# A nanobody against a chromo domain-containing protein from Corchorus olitorius

The starting design is a 118-residue nanobody (VHH) with no reliably defined position on its target, a chromo domain-containing protein from Corchorus olitorius. All structures and binding effects described here are computed predictions, not laboratory measurements.

Target sequence: MSRSKATRTAISMKLPSQRRVEEILADRTSIVRRKPTHEYLVKWQGLGSEEVSWERALDLQAFQQKIEEFIATKSTRSSTV

Starting design: QVQLQESGGGLVQAGGSLRLSCAGSGRTSSIDYMAWFRQAPGKEREFVSSITVEDGSTVYRDSVKGRFTIARDNAANAVYLQMNSLKPEDTAVYYCAASLRFERGFYWGQGTQVTVSS

Co-folded model of the target and the binder:
């Protein structure tokens, strides 16, 4: 019985540097220790959607095309107004 | 330490609409991202839509753009998914997910069934 599925799984230790990004799903900006840090939510190729993780933009420079695809598809707001 | 509860699923004919709701409880003040995923029988759970709390940015899976709308209730730490023009391929268990500020992982609800008949 699991009360939470938010996991800090160790399986990601070597995978981000060797796995390809399948898709960027979201972004956020954290202000930690006086500095904005931009992060992207990554769906990893070959892993299930439960293995999505927030990764720093600095760690994703090799996947700029995926980031640009995400930016191009990003809606700014709900259109219900 | 966040609990998520989905509701609003059901049976609907193709072309119909449903609105899913997800309410959070527990340490909800740290939530900075909420999303909907779905899983059809025998398939991998897949991303549907998300909303970022900070600026209200939304993202949609391509196959649902123009048909589904995600929105967040400011006061309730709740998220909704308005699903219009439903197709049989949208049949799945829909899961609400949330991440907390400074955590890399996610909290998941137990899911709500959506069945779209042709």

Residues are numbered sequentially along each chain, not by an antibody scheme. Each design is made from the reference, meaning the best design so far, which is initially the starting design.

## 1. Thr52 to Val

Set against the reference, the Thr52 to Val variant is predicted to be a roughly equivalent binder. The replacement exchanges a hydroxyl for a methyl group in the binder's CDR2. Neither version settles on the target, and Thr52 stays.

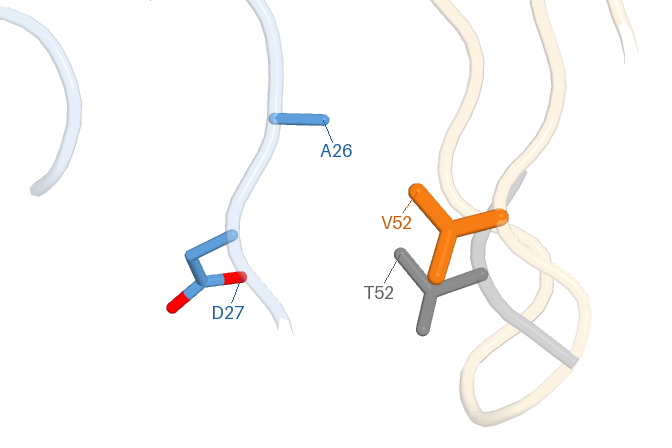
Thr52 to Val near target Ala26 and Asp27, with the old side chain in gray, the new one in orange and target residues in blue. The close-ups each come from a single predicted structure, whose polar contacts are dashed; some don't hold up in repeat predictions, and the text doesn't count them.

## 2. Ser50 to Thr and Arg104 to Leu

Built from the reference with Ser50 to Thr in CDR2 and Arg104 to Leu in CDR3, this design is the weaker predicted binder. It gains a methyl group and loses a positive charge, but there is no dependable pose to explain the decline. Both replacements are dropped.

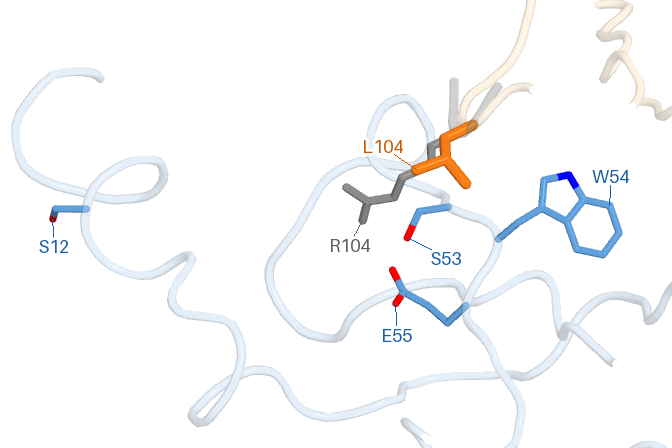
Arg104 to Leu, with target Ser12, Ser53, Trp54 and Glu55.

## 3. Ser99 to Thr

With Ser99 to Thr, modelled target engagement is comparable to the reference. This CDR3 position keeps its hydroxyl and gains a branch, while the binder's placement remains uncertain. Ser99 is retained.

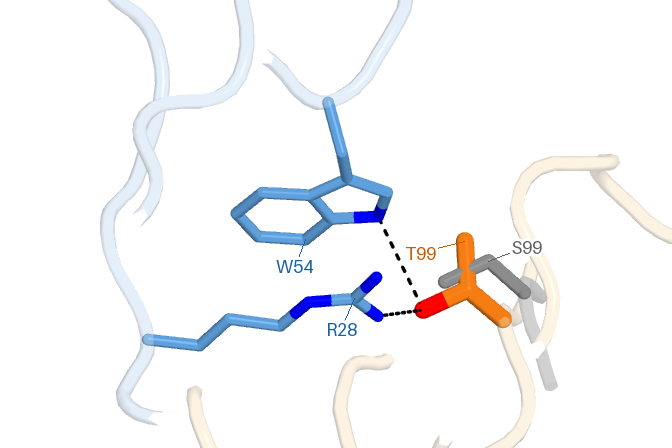
Ser99 to Thr, with target Arg28 and Trp54.

## 4. Tyr33 to Ile and Ser57 to Asp

The variant with Tyr33 to Ile and Ser57 to Asp shows poorer predicted binding. CDR1 loses an aromatic ring and CDR2 gains a negative charge. With no trustworthy contacts before or after, the loss cannot be assigned to either replacement, and the pair is discarded.

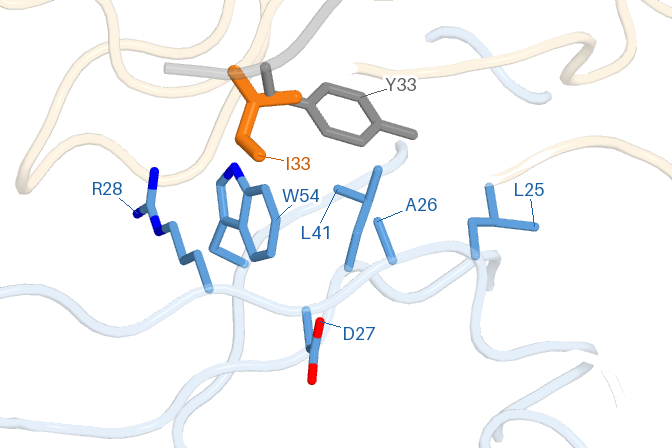
Tyr33 to Ile, with target Leu25 through Arg28, Leu41 and Trp54.

## 5. Arg104 to Ala

Compared with the reference, the Arg104 to Ala variant is expected to bind about equally well. Removing this long, positive side chain from CDR3 leaves the pose unresolved, and the reference stands.

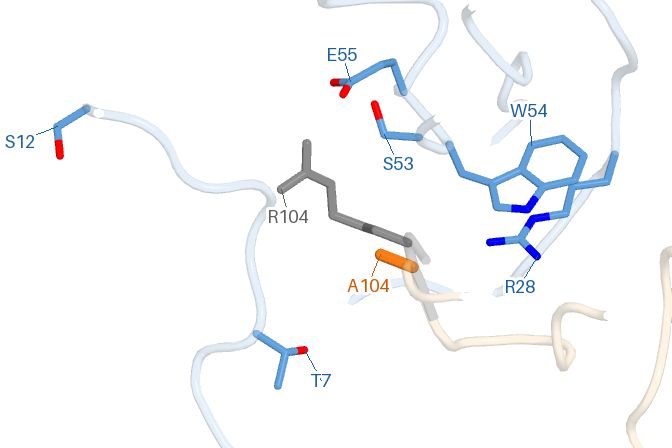
Arg104 to Ala, with target residues including Arg28, Ser53, Trp54 and Glu55.

## 6. Thr58 to Ile

The Thr58 to Ile variant is computed to bind neither more strongly nor more weakly than the reference. A more hydrophobic side chain at this CDR2 position yields no definite interface, and it is not carried forward.

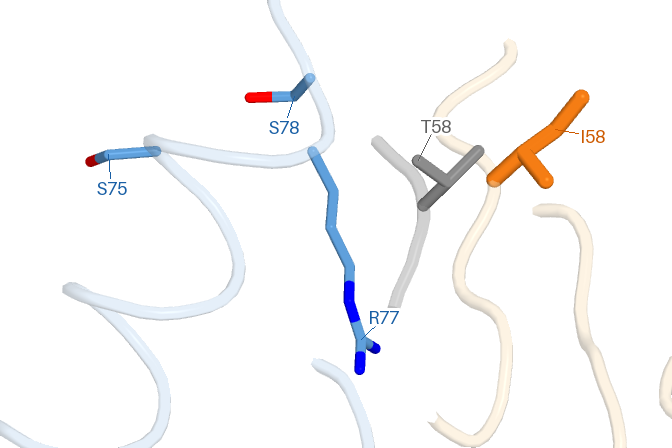
Thr58 to Ile, with target Ser75, Arg77 and Ser78.

## 7. Ser57 to Asp and Phe106 to Ile

With Ser57 to Asp and Phe106 to Ile, predicted engagement is greatly improved. The binder, previously unplaced, now takes a defined pose. In CDR2, Asp57 lies against target Lys74, a helix residue, and forms a salt bridge with it. In CDR3, Ile106 meets target Leu41 and Val52, two aliphatic strand residues that suit a nonpolar partner.

Asp57 also appears in design 4, where it gives no defined pose alongside Ile33. Any benefit from it therefore seems to depend on the rest of the interface, and the gain here belongs to the pair. This design becomes the reference.

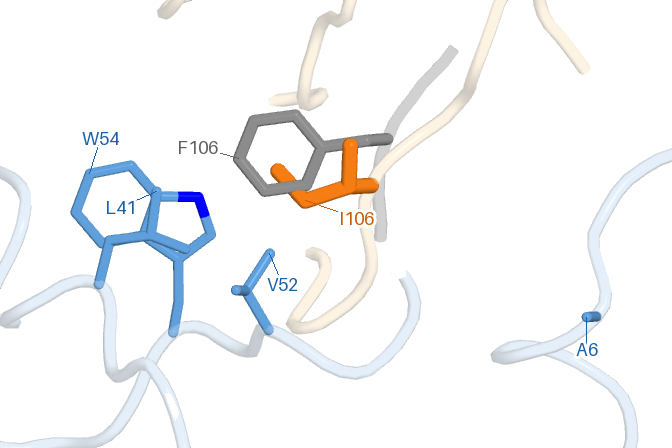
Phe106 to Ile, with target Ala6, Leu41, Val52 and Trp54.

## 8. Glu54 to Gly

The Glu54 to Gly variant shows essentially unchanged binding in the model. Binder Glu54, in CDR2, only grazes target Thr29, and glycine makes no lasting contact. The pose shifts, letting binder Lys65 hydrogen-bond to the backbone of target Thr76 and rest against target Arg77. These additions bring no net advantage, so Glu54 stays.

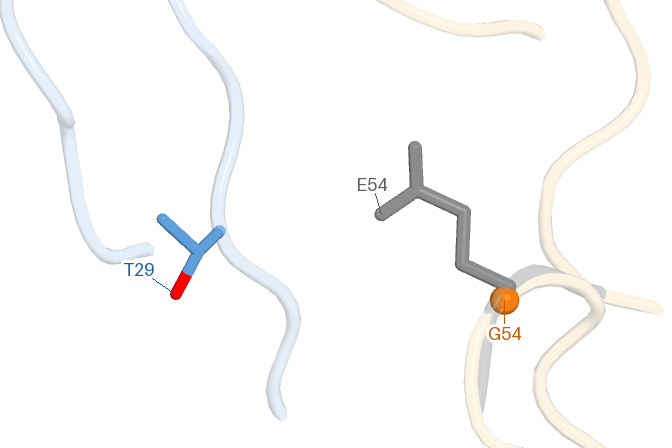
Glu54 to Gly, with target Thr29.

## 9. Ser50 to Tyr

Set against the reference, the Ser50 to Tyr variant is a far weaker predicted binder. The small CDR2 serine lightly touches target Ala26, whereas with tyrosine the defined pose disappears. A likely reason is that the ring needs more room than this part of the interface offers. Ser50 is kept.

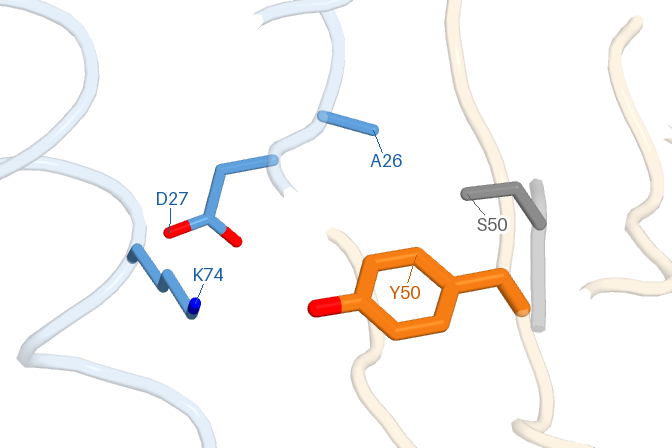
Ser50 to Tyr, with target Ala26, Asp27 and Lys74.

## 10. Tyr33 to Arg and Tyr107 to Ser

Made with Tyr33 to Arg and Tyr107 to Ser, this design is expected to be much the weaker binder. In the reference, binder Tyr33 sits against target Ala26, Leu41 and Trp54, while Tyr107 in CDR3 has no consistent target contact. The variant has no reliable placement.

Putting a charge on that hydrophobic patch is a plausible cause, although losing Tyr107 could also unsettle CDR3. Neither replacement is kept.

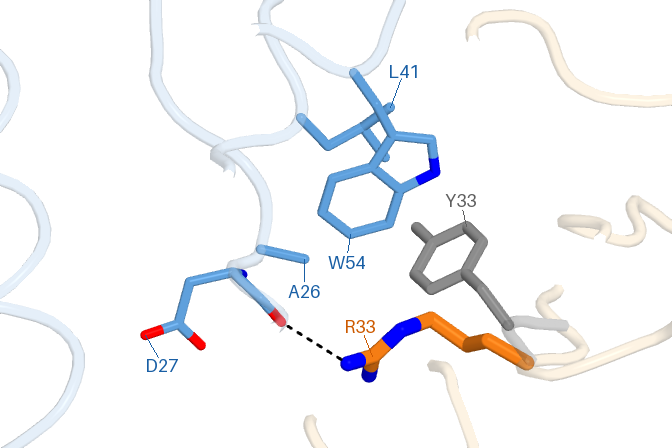
Tyr33 to Arg, with target Ala26, Asp27, Leu41 and Trp54.

## 11. Phe102 to Arg

After Phe102 to Arg, computed engagement is comparable to the reference. The CDR3 phenylalanine leans on target Ser30, while arginine brushes target Arg28, Ser30 and Ile31. Tolerance of such different chemistry suggests that the ring contributes little here. The reference keeps Phe102.

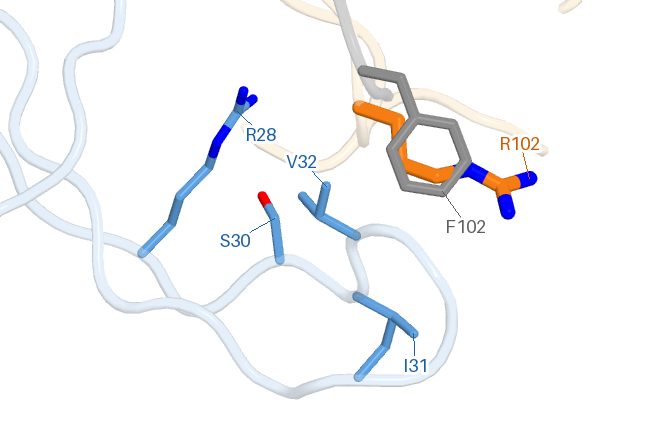
Phe102 to Arg, with target Arg28, Ser30, Ile31 and Val32.

## 12. Glu54 to Asp

The Glu54 to Asp variant shows about the same predicted binding. The shorter acid gives up the marginal contact with target Thr29. Together with the glycine result, this suggests that binder position 54 carries little of the interface. The replacement is not adopted.

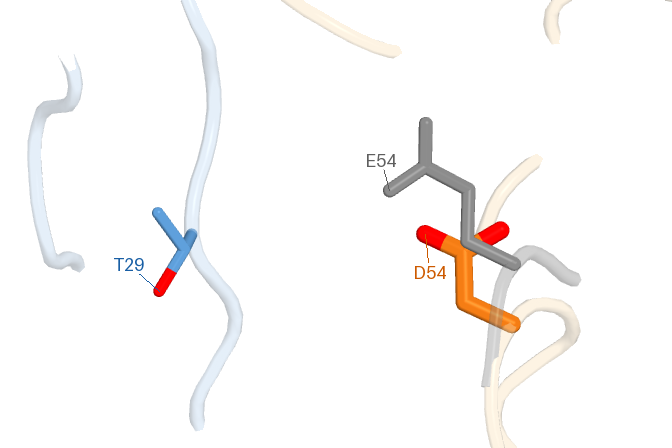
Glu54 to Asp, with target Thr29.

## 13. Asp57 to Tyr

Relative to the reference, the Asp57 to Tyr variant is modelled as a weaker binder. Tyrosine still lies against target Lys74 but cannot form the salt bridge. The pose also moves, breaking the salt bridge from binder Arg45 to target Glu50 and separating binder Ile106 from target Leu41. The charge pair at Lys74 may thus help align the wider interface, and Asp57 stays.

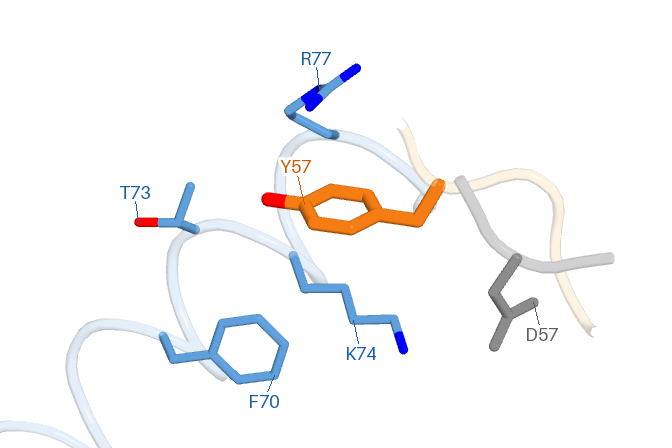
Asp57 to Tyr, with target Phe70, Thr73, Lys74 and Arg77.

## 14. Asp32 to Ser

Built from the reference, the Asp32 to Ser variant is neither stronger nor weaker in predicted binding. Asp32 in CDR1 rests against target Arg28 and forms a salt bridge, which serine replaces with a hydrogen bond. A neutral polar partner appears sufficient for this arginine, but it offers no gain and Asp32 remains.

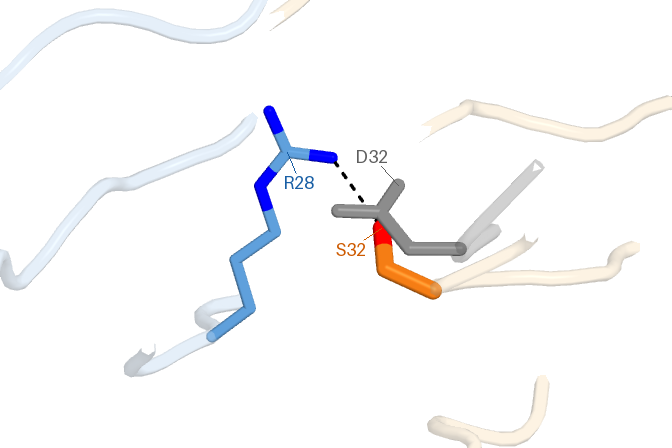
Asp32 to Ser, with target Arg28.

## 15. Asp57 to Ala and Glu103 to Ser

With Asp57 to Ala and Glu103 to Ser, modelled engagement is reduced. Alanine loses both the packing and the salt bridge with target Lys74, and the binder shifts. Position 103 in CDR3 keeps its backbone hydrogen bond to target Arg28 with either side chain.

Losing Asp57 is the likelier cause, in line with design 13, though Ser103 is not tested alone. Both replacements are dropped.

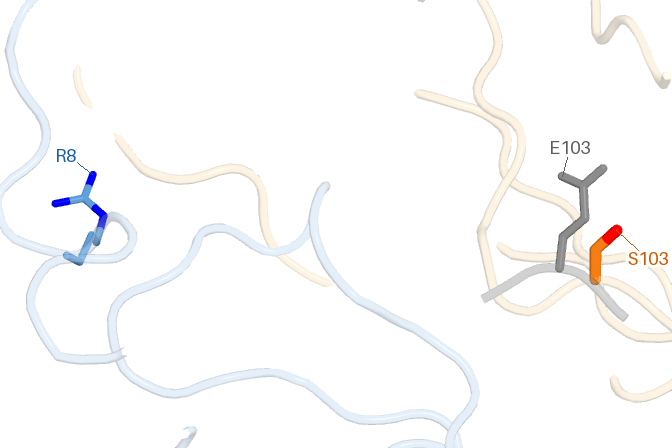
Glu103 to Ser, with target Arg8.

## 16. Asp32 to Tyr and Tyr107 to Phe

The variant with Asp32 to Tyr and Tyr107 to Phe shows much poorer predicted binding. It gives up the acid that pairs with target Arg28, and its pose is no longer defined. Since serine is tolerated at binder position 32, the bulk of tyrosine may matter more than the lost charge.

However, both designs that alter binder Tyr107 fare very badly, so an indirect role for this residue remains possible despite its lack of steady target contact. The reference is unchanged.

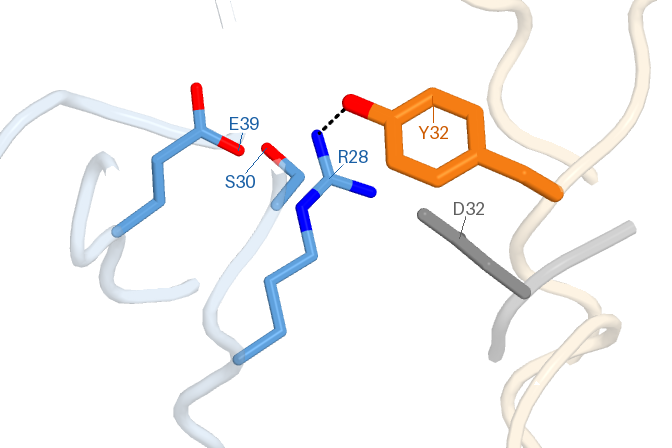
Asp32 to Tyr, with target Arg28, Ser30 and Glu39.

## 17. Ile106 to Leu

Set against the reference, the Ile106 to Leu variant is a stronger predicted binder. Isoleucine touches target Leu41 and Val52, while leucine keeps only Val52, so the contacts do not explain the gain. Moving the branch away from the backbone may suit the CDR3 conformation. This design becomes the reference, carrying Asp57 and Leu106.

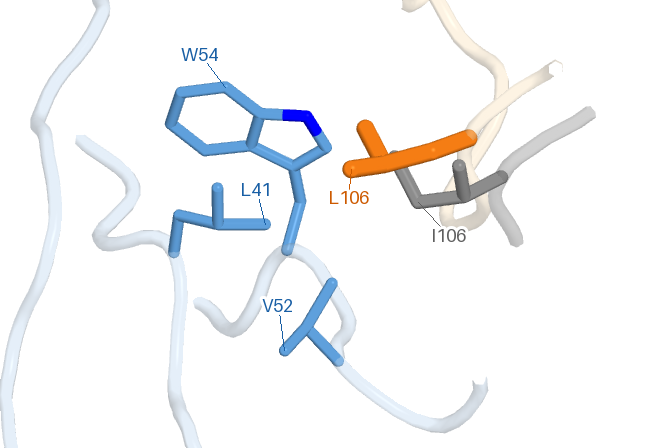
Ile106 to Leu, with target Leu41, Val52 and Trp54.

## 18. Tyr33 to Phe

Built from that reference, the Tyr33 to Phe variant is computed to be the stronger binder. Both rings lie against target Ala26, Leu41 and Trp54, and elsewhere binder Phe102 loses its contact with target Ser30. The contacts give no evident reason for the gain, but this nonpolar patch may prefer a ring with no hydroxyl to desolvate. That would fit the poorer designs containing Ile33 or Arg33, although each has a second replacement. Phe33 is kept.

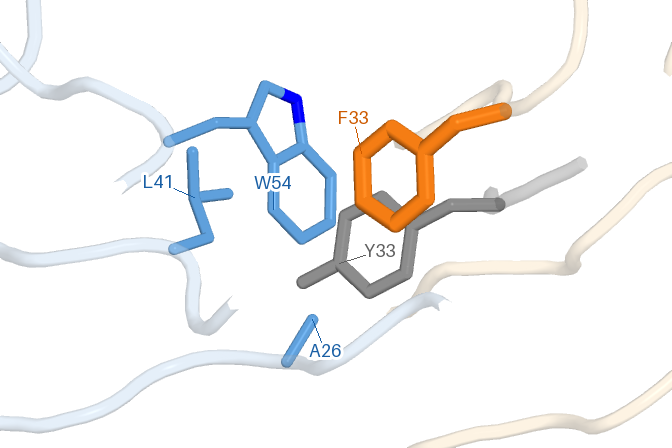
Tyr33 to Phe, with target Ala26, Leu41 and Trp54.

## The final design and what the target wants

Design 18 is the best overall, and its predicted binding is far better than that of the starting design. Its net replacements are Tyr33 to Phe, Ser57 to Asp and Phe106 to Leu, and its interface is modelled with confidence.

Final design: QVQLQESGGGLVQAGGSLRLSCAGSGRTSSIDFMAWFRQAPGKEREFVSSITVEDGDTVYRDSVKGRFTIARDNAANAVYLQMNSLKPEDTAVYYCAASLRFERGLYWGQGTQVTVSS

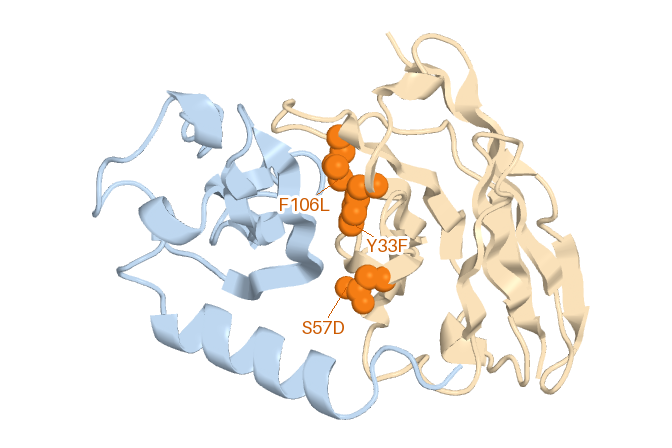
The final complex, with the target in pale blue, the binder in pale orange and side chains that differ from the start as orange spheres.

The predictions favor nonpolar side chains on the target's strands and an acid facing its helix. Binder position 33 does best as phenylalanine against target Ala26, Leu41 and Trp54, and position 106 as leucine against target Val52. Binder position 57 favors aspartate for its salt bridge to target Lys74, despite the like charge of target Asp27 nearby.

Unchanged residues complete the modelled interface. Target Arg28 pairs with binder Asp32, where serine also serves, and hydrogen-bonds to the backbone of binder Leu100 and Glu103. Target Trp54 hydrogen-bonds to binder Ser99 and, backbone to backbone, to binder Arg104. Binder Val59 rests on target Phe70 and Lys74. The framework, untested by replacement, also takes part: binder Phe37, Phe47 and Trp108 between them cover target Leu25, Ser49 and Glu50, while binder Glu44 and Arg45 form salt bridges with target Lys43 and Glu50, respectively.

Binder positions 54 and 102 tolerate the replacements tried. The predictions argue against a bulky residue at 50 and against removing the acid at 57. On the less certain evidence of paired replacements, they also disfavor losing the ring at 33, placing a large ring at 32 and altering Tyr107.